Scientist: A lone histidine is the only aromatic residue in this mostly helical site on an HPt domain-containing protein from Pantoea. The binder is an antibody Fv.

Target: MMDRQFEDTMMALMVTTLTEDLAKMKRLSLPDDNIRIADLVHRMTGSLRIAHQTRLAQACLHFEAQCRHGTTKTAVPDVMYKALQQRLEHYLLRLRHAITLADVTEEND

Starting Fv: VH: EVQLVQSGPELKKPGASVKVSCKASGYTATFFLMNWVRQAPGQGLEWMGWIFDGLDMTTYADDFKGRFVFSLDTSVSTAYLQISSLKAEDTAVYYCERLSGTNNWGQGTLVTVSS VL: DIQVTQSPSSLSASVGDRVTITCITSTDVKGKTNWYQQKPGKVPKLLISGTSSLAPGVPSRFSGSGSGTDFTLTISSLQPEDVATYYCLQLLGIKFTFGQGTKVEIK

In silico complex, binder last:
């Protein structure tokens, strides 16, 4: 049971971090950047677990293993990478909306 | 490795619905990407879209938005294609393909729509 | 709507010839390509994944190359068992599009 200010601070940090990470993802490409992408996704997995995004974190973990230990030259890793970006963009949009609602509530208190 | 076994041929009247199944055997992972591909008689391949369990995502080609619905039942490792309000031009072989670096196609399901 | 132009639509060549099939996307969105072979009355078969990655069990005479919007399938020495229709699948982000196909025959 975290207090509201701690939860709001964690959401704001998550928004900042995820925004930066998505910008990096869009500049990197498979297969050439496979290790850079793996490192980036590794950091995102931790943040997503803290935010209780269990399925998305598990998808990131699986994708990281593909980048480090599997081939990244076939079509599947590239499609997964683009799909992951789109899913993370959607999550970021929902998170920003949740912060906006929380800020309005605090001001009315 | 992974085998994709599709449901048998279907003969339908216009206006009916059909549900084609594609069962993945020999593999139970929850993260797979399944293409659906149509081939009308004497025609080329058409990409219909894909469904991806790992991200809860479904994508349809523009011509297949509406009457065509993809779904998964992960408890039995089966993907489904449902076609509603069948038309004669829906007569085709429907394939599932697990998108991978390996060759992984179902055997195809002939759907025939005639009056 | 993305248009994919596969060339040629058909070709006839002798055993041993080098065969080249191209696949060009009308958009400026950069992608990757899968290549498929379909023999008459058979299901399609993956040859090349992600532009240049040869699928397991596919003979080394098949190769894929290209980048951006221009992609090529090459058969270095055509064999009788290569008679088939070949399709590219352009992978443009999360949306895909097949080419029209190229029918390959032996003279």
């Amino acid at each position: 049971m975290m207090d509201r200010q701690f939860e709001d601070t964690m959401m704001a940090l998550m928004v900042t971090t995820l925004t930066e990470d998505l910008a990096k993802m869009k500049r990197l490409s498979l297969p050439d950047d496979n290790i850079r992408i793996a490192d980036l996704v590794h950091r995102m997995t931790g943040s997503l677990r803290i935010a209780h995004q269990t399925r998305l974190a598990q998808a990131c973990l699986h994708f990281e293993a593909q980048c480090r230990h599997g081939t990244t030259k076939t079509a599947v890793p590239d499609v997964m990478y683009k799909a992951l970006q789109q899913r993370l963009e959607h999550y970021l949009l929902r998170l920003r909306h949740a912060i906006t609602l929380a800020d309005v509530t605090e001001e009315n208190d | 490795e992974v085998q994709l076994v599709q449901s048998g041929p279907e003969l339908k009247k216009p206006g009916a619905s059909v549900k084609v199944s594609c069962k993945a055997s020999g593999y139970t992972a929850t993260f797979f990407l399944m293409n659906w591909v149509r081939q009308a008689p004497g025609q080329g391949l058409e990409w219909m879209g894909w469904i991806f369990d790992g991200l809860d995502m479904t994508t349809y080609a523009d011509d297949f938005k509406g009457r065509f619905v993809f779904s998964l039942d992960t408890s039995v490792s089966t993907a489904y294609l449902q076609i509603s309000s069948l038309k004669a031009e829906d007569t085709a072989v429907y394939y599932c393909e697990r998108l991978s670096g390996t060759n992984n196609w179902g055997q195809g399901t002939l759907v025939t729509v005639s009056s | 709507d993305i248009q994919v132009t596969q060339s040629p639509s058909s070709l006839s060549a002798s055993v041993g010839d080098r065969v080249t099939i191209t696949c060009i996307t009308s958009t400026d969105v950069k992608g990757k390509t899968n290549w498929y072979q379909q023999k008459p009355g058979k299901v399609p078969k993956l040859l090349i994944s992600g532009t240049s990655s040869l699928a397991p069990g596919v003979p080394s005479r098949f190769s894929g190359s290209g980048s951006g919007t221009d992609f090529t399938l090459t058969i270095s020495s055509l064999q009788p068992e290569d008679v088939a229709t070949y399709y590219c699948l352009q992978l443009l982000g999360i949306k895909f599009t097949f080419g029209q196909g190229t029918k390959v025959e032996i003279k």

Colleague: That is His62. Target residues go unprefixed, while H: and L: mark the binder's heavy and light chains, each numbered sequentially. All structures and outcomes here are computed predictions, not measurements.

Scientist: I'm thinking about L:G50Y, where glycine grazes Lys73, Thr74 and Ala75. Worth it?

Colleague: Probably not; predicted binding falls sharply from the starting design. The mutant has no reliable pose, perhaps because the ring lacks room.

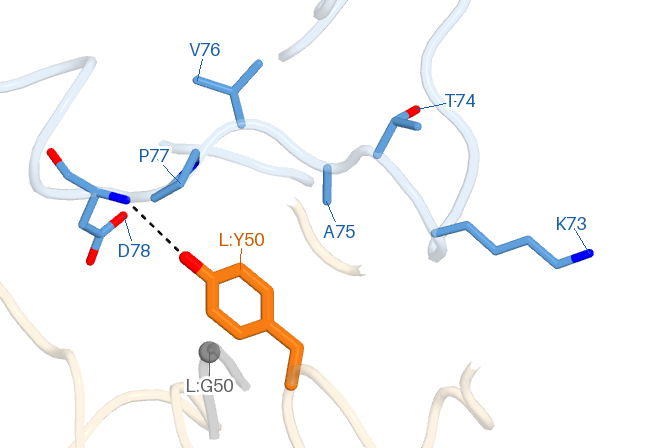
L:G50Y near target residues Lys73 to Asp78, with the old side chain gray, the new one orange and the target blue. The close-ups each come from a single predicted structure, whose polar contacts are dashed; a bond that most other predictions lack is treated as absent in the text.

Scientist: H:Met57 lies against Ala83, Gln86 and Arg87. Would H:M57L mature affinity?

Colleague: No, predicted affinity erodes badly, and the docking is uncertain. Branched leucine may fit this surface less well than flexible methionine.

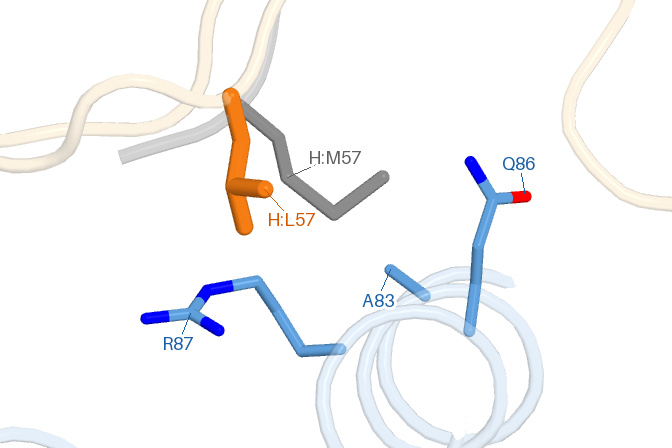
H:M57L overlaid on the incumbent's pose, beside Ala83, Gln86 and Arg87.

Scientist: L:Lys32 forms a salt bridge with Asp78 and hydrogen-bonds to Leu30's backbone. L:Ser49 touches Thr74 and bonds to Ala75's backbone. Briefly: L:K32F/L:S49V and binding?

Colleague: Little predicted effect, so the incumbent stays. Phenylalanine covers Thr74, Ala75 and Asp78, while valine touches Thr74. The added packing may offset the lost polar bonds.

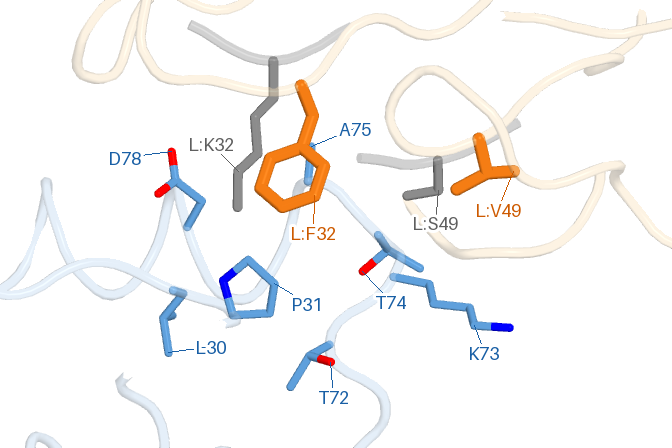
L:K32F/L:S49V with Leu30, Thr74, Ala75 and Asp78.

Scientist: H:Phe52 rests on Met80, and L:Ile94 on Lys82 and Ala83. Is H:F52P/L:I94V deleterious?

Colleague: Yes, it is predicted to be, and no dependable pose emerges. Both edits shed nonpolar surface, and proline may distort CDR-H2, but their effects can't be separated.

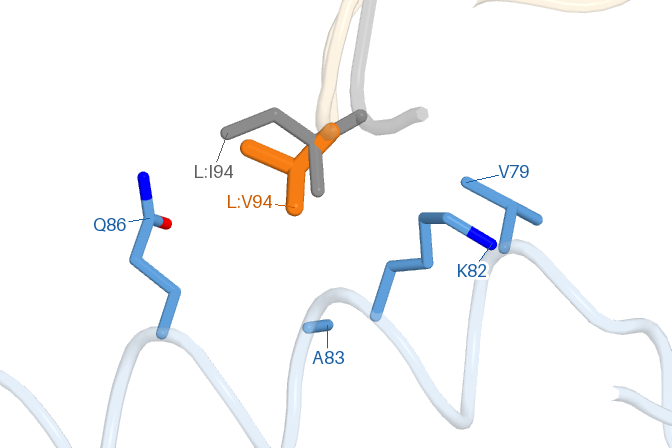
L:I94V beside Val79, Lys82, Ala83 and Gln86.

Scientist: H:Ser100 and H:Gly101 brush Val76, the glycine also Thr74. Is H:S100R/H:G101Q worth it?

Colleague: Probably not; a large drop in binding is predicted, with no trustworthy placement. Two long side chains together may crowd CDR-H3.

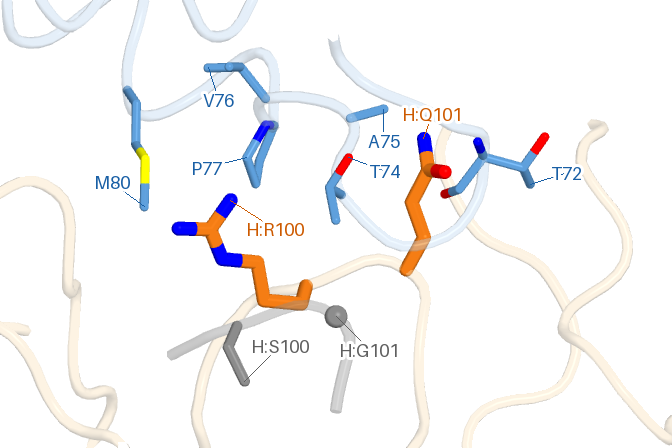
H:S100R/H:G101Q near Thr74, Ala75, Val76 and Pro77.

Scientist: Take H:Phe52 on Met80 again, with L:Leu91 on Ala75. Would H:F52L/L:L91A count as affinity-maturing?

Colleague: No, modelled affinity falls steeply and the pose is unresolved. Shrinking two hydrophobic contacts could leave gaps, though either edit might be responsible.

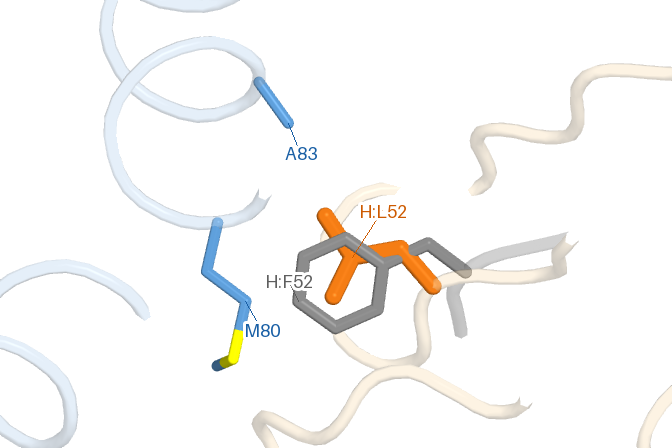
H:F52L beside Met80 and Ala83.

Scientist: H:Leu99 in CDR-H3 sits on Val76 and Val79. What does H:L99F do for binding?

Colleague: It improves predicted binding and gives a new incumbent. The ring keeps both valines and adds Ala75, probably filling this nonpolar patch more fully. Elsewhere, H:Asp53 gains a salt bridge to Arg55, and L:Leu91 loses Ala75.

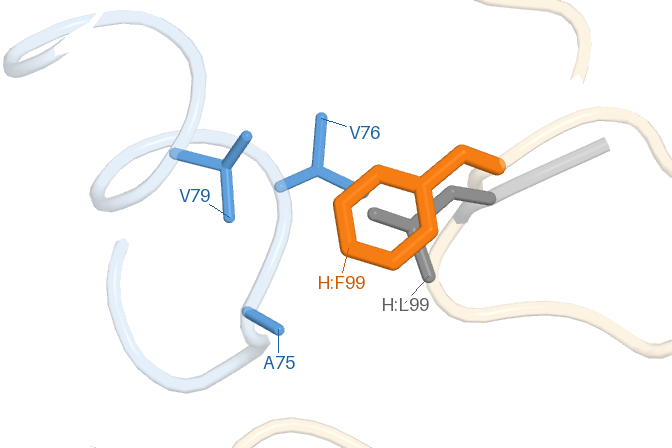
H:L99F with Ala75, Val76 and Val79.

Scientist: With H:Phe99 on those three residues and H:Gly101 skimming Thr74 and Val76, is H:F99L/H:G101E deleterious?

Colleague: Yes, strongly so in the prediction. Glutamate touches both neighbors and hydrogen-bonds to Thr74, but leucine gives up Ala75. Losing the ring probably hurts, and glutamate may add its own cost.

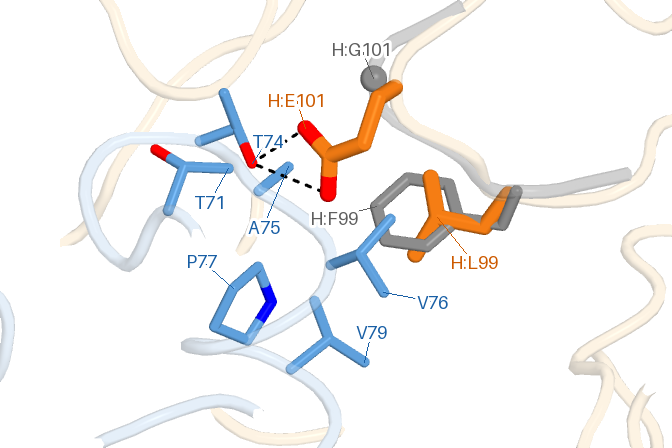
H:F99L/H:G101E with Thr74, Ala75, Val76 and Val79.

Scientist: L:Asn34 barely reaches Ala75, and L:Ser53 contacts Thr74. Is L:N34P/L:S53N worth trying?

Colleague: Probably not; binding is expected to fall heavily, and the complex can't be placed with confidence. Proline might disrupt the strand leaving CDR-L1, but it isn't tested alone.

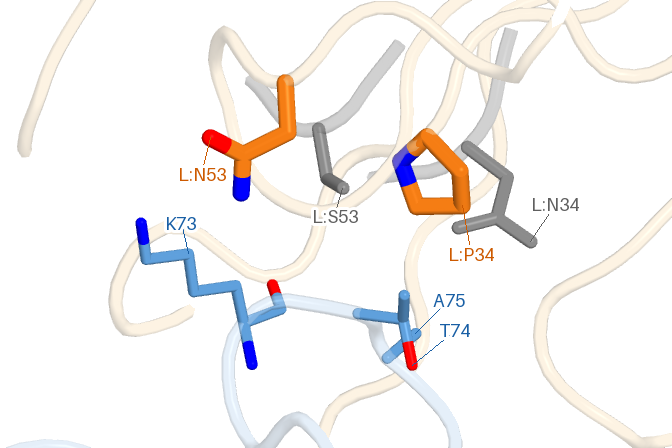
L:N34P/L:S53N overlaid on the incumbent's pose, near Lys73, Thr74 and Ala75.

Scientist: H:Gly54 only grazes Arg55 and Ala59, as H:Gly101 does Thr74 and Val76. Would H:G54L/H:G101D mature affinity?

Colleague: Yes, predicted affinity rises, and this mutant becomes the incumbent. Leucine settles against Ala59 and His62, while H:Phe31 loses Ala59. Aspartate contacts Thr74 and Val76, hydrogen-bonding to Thr74 and the backbone of Ala75 and Val76. A carboxylate suits the backbone amides at a helix's start, but either edit could supply the gain.

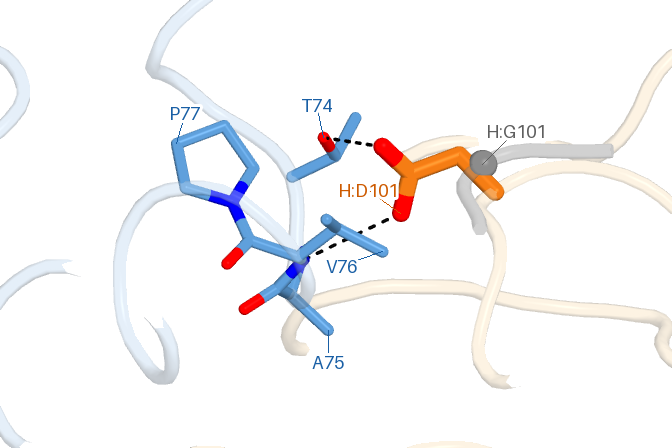
H:G101D with Thr74, Ala75, Val76 and Pro77.

Scientist: H:Phe99 still spans Ala75, Val76 and Val79. Briefly: H:F99T and binding?

Colleague: It impairs predicted binding. Threonine scarcely reaches Val76, and both H:Asp101 and L:Ser49 lose their bonds to Ala75's backbone. The patch seems to need a large hydrophobic side chain.

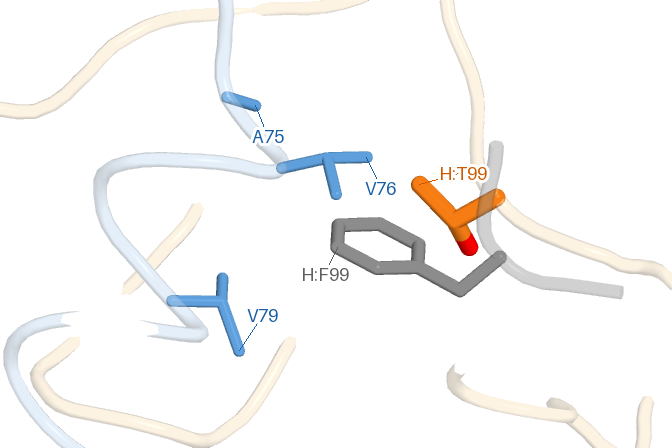
H:F99T beside Ala75, Val76 and Val79.

Scientist: H:Asp101 bonds to Thr74 and the Ala75 and Val76 backbone. Is H:D101I deleterious?

Colleague: No, it is predicted to be about neutral, and aspartate stays. Isoleucine merely rests on Thr74, while H:Leu54 picks up Gln58 and L:Ser49 regains Thr74. Those hydrogen bonds appear replaceable, perhaps because burying a charge has its own cost.

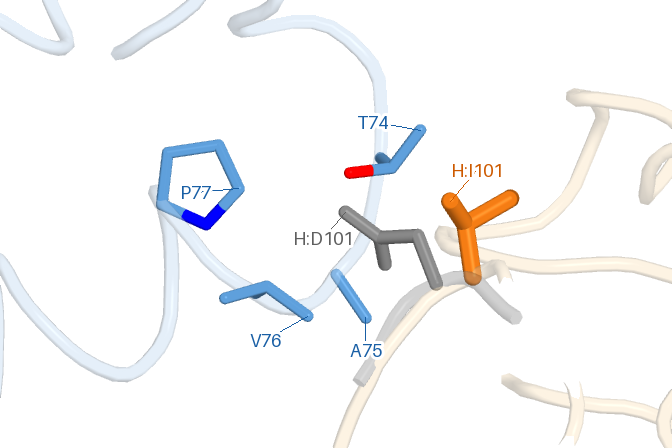
H:D101I beside Thr74, Ala75, Val76 and Pro77.

Scientist: H:Phe31 in CDR-H1 now has no steady target contact. Worth making H:F31Y?

Colleague: Probably, yes. A gain in binding is predicted, making this the incumbent. Tyrosine lies against His62 and Met80. Its hydroxyl shows no hydrogen bond to the target, so better ring placement is the likelier reason.

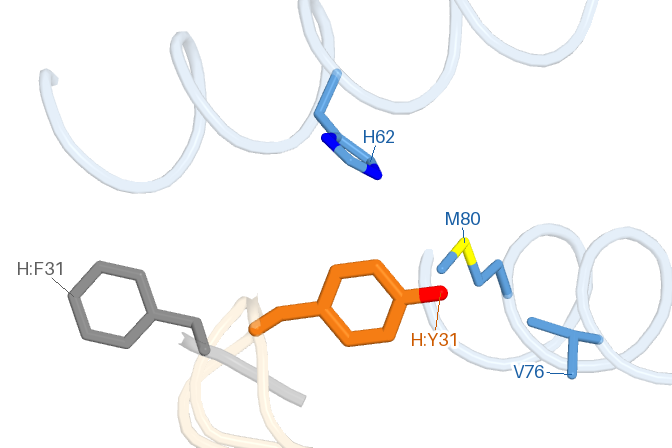
H:F31Y with His62, Val76 and Met80.

Scientist: The framework residue L:Ser49 hydrogen-bonds to Ala75's backbone. Would L:S49V alone be affinity-maturing?

Colleague: No, it severely erodes predicted affinity. Valine touches Ala75 without that bond, and H:Asp101 loses both backbone bonds and its Val76 packing. The same edit was tolerated alongside L:K32F, before the heavy-chain changes, so context seems to matter. Valine may now crowd the aspartate, though the contacts don't fully explain so large a loss.

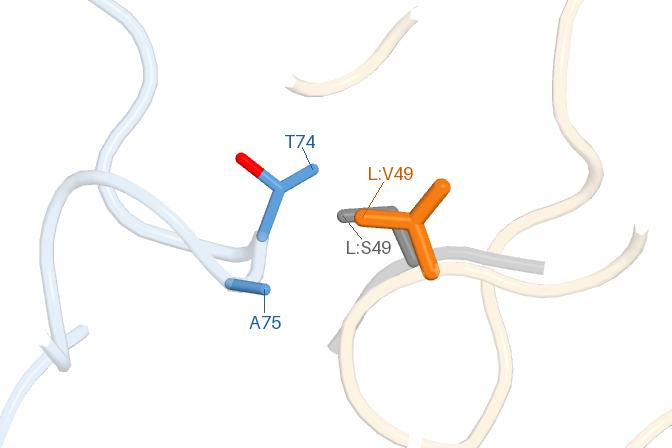
L:S49V beside Thr74 and Ala75.

Scientist: H:Leu55 nestles against Ala83, Leu84 and Arg87, its backbone bonding to Arg87. L:Phe96 touches Val79. How does H:L55W/L:F96Y affect binding?

Colleague: It greatly impairs predicted binding. Tryptophan adds Leu56, Ala59, Cys60, Phe63 and a bond to Met80's backbone, while tyrosine keeps Val79. However, packing on Arg87 goes, as does H:Asp53's backbone bond to Arg55. The indole may displace CDR-H2, or the new hydroxyl may be poorly accommodated. More contacts need not mean a better fit.

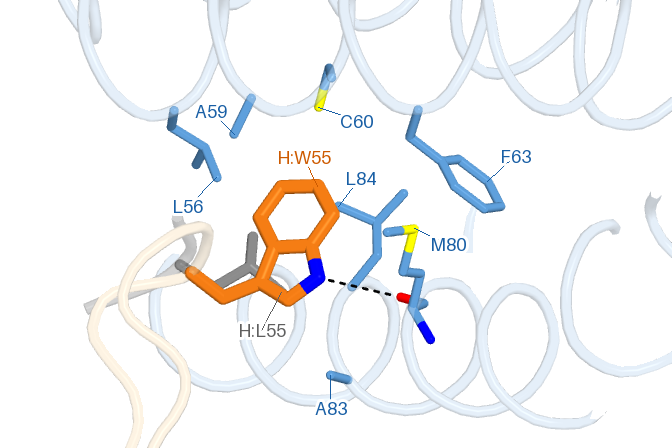
H:L55W among Leu56, Ala59, Cys60, Phe63, Met80, Ala83 and Leu84.

Scientist: Which design comes out best overall?

Colleague: The one carrying H:F31Y/H:G54L/H:L99F/H:G101D. It is predicted to bind far better than the start, with a confidently modelled interface.

Final Fv: VH: EVQLVQSGPELKKPGASVKVSCKASGYTATYFLMNWVRQAPGQGLEWMGWIFDLLDMTTYADDFKGRFVFSLDTSVSTAYLQISSLKAEDTAVYYCERFSDTNNWGQGTLVTVSS VL: DIQVTQSPSSLSASVGDRVTITCITSTDVKGKTNWYQQKPGKVPKLLISGTSSLAPGVPSRFSGSGSGTDFTLTISSLQPEDVATYYCLQLLGIKFTFGQGTKVEIK

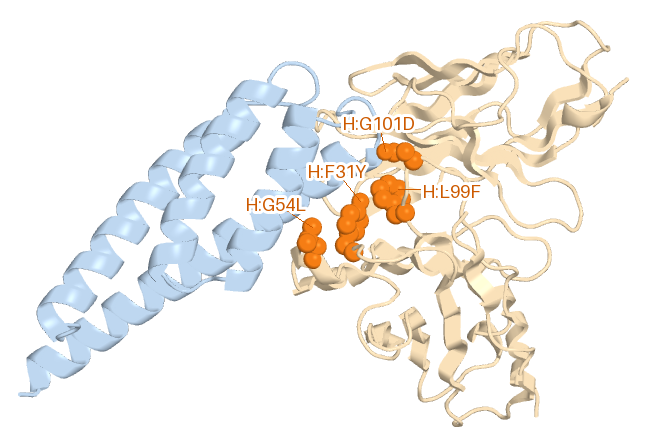
The final complex, with the target pale blue, the binder pale orange and side chains that differ from the start as orange spheres.

Scientist: So what does this target want from a binder?

Colleague: The predictions favor well-fitted hydrophobic packing: phenylalanine at H:99 over Ala75, Val76 and Val79, tyrosine at H:31 against His62 and Met80, and methionine at H:57 along Ala83, Gln86 and Arg87. With less direct evidence, they support H:Leu54 on Ala59 and His62, and keeping H:Phe52, H:Leu55, L:Leu91, L:Ile94 and L:Phe96.

On the polar side, the best model pairs H:Asp56 with Arg55, L:Lys32 with Asp78, and L:Ser49 with Ala75's backbone. H:101 takes aspartate or isoleucine about equally well.

The predictions argue against a smaller residue at H:99, tyrosine at L:50, leucine at H:57 and valine at L:49 in this design. Prolines and tryptophan at H:55 also warrant caution, though they appear only in paired edits.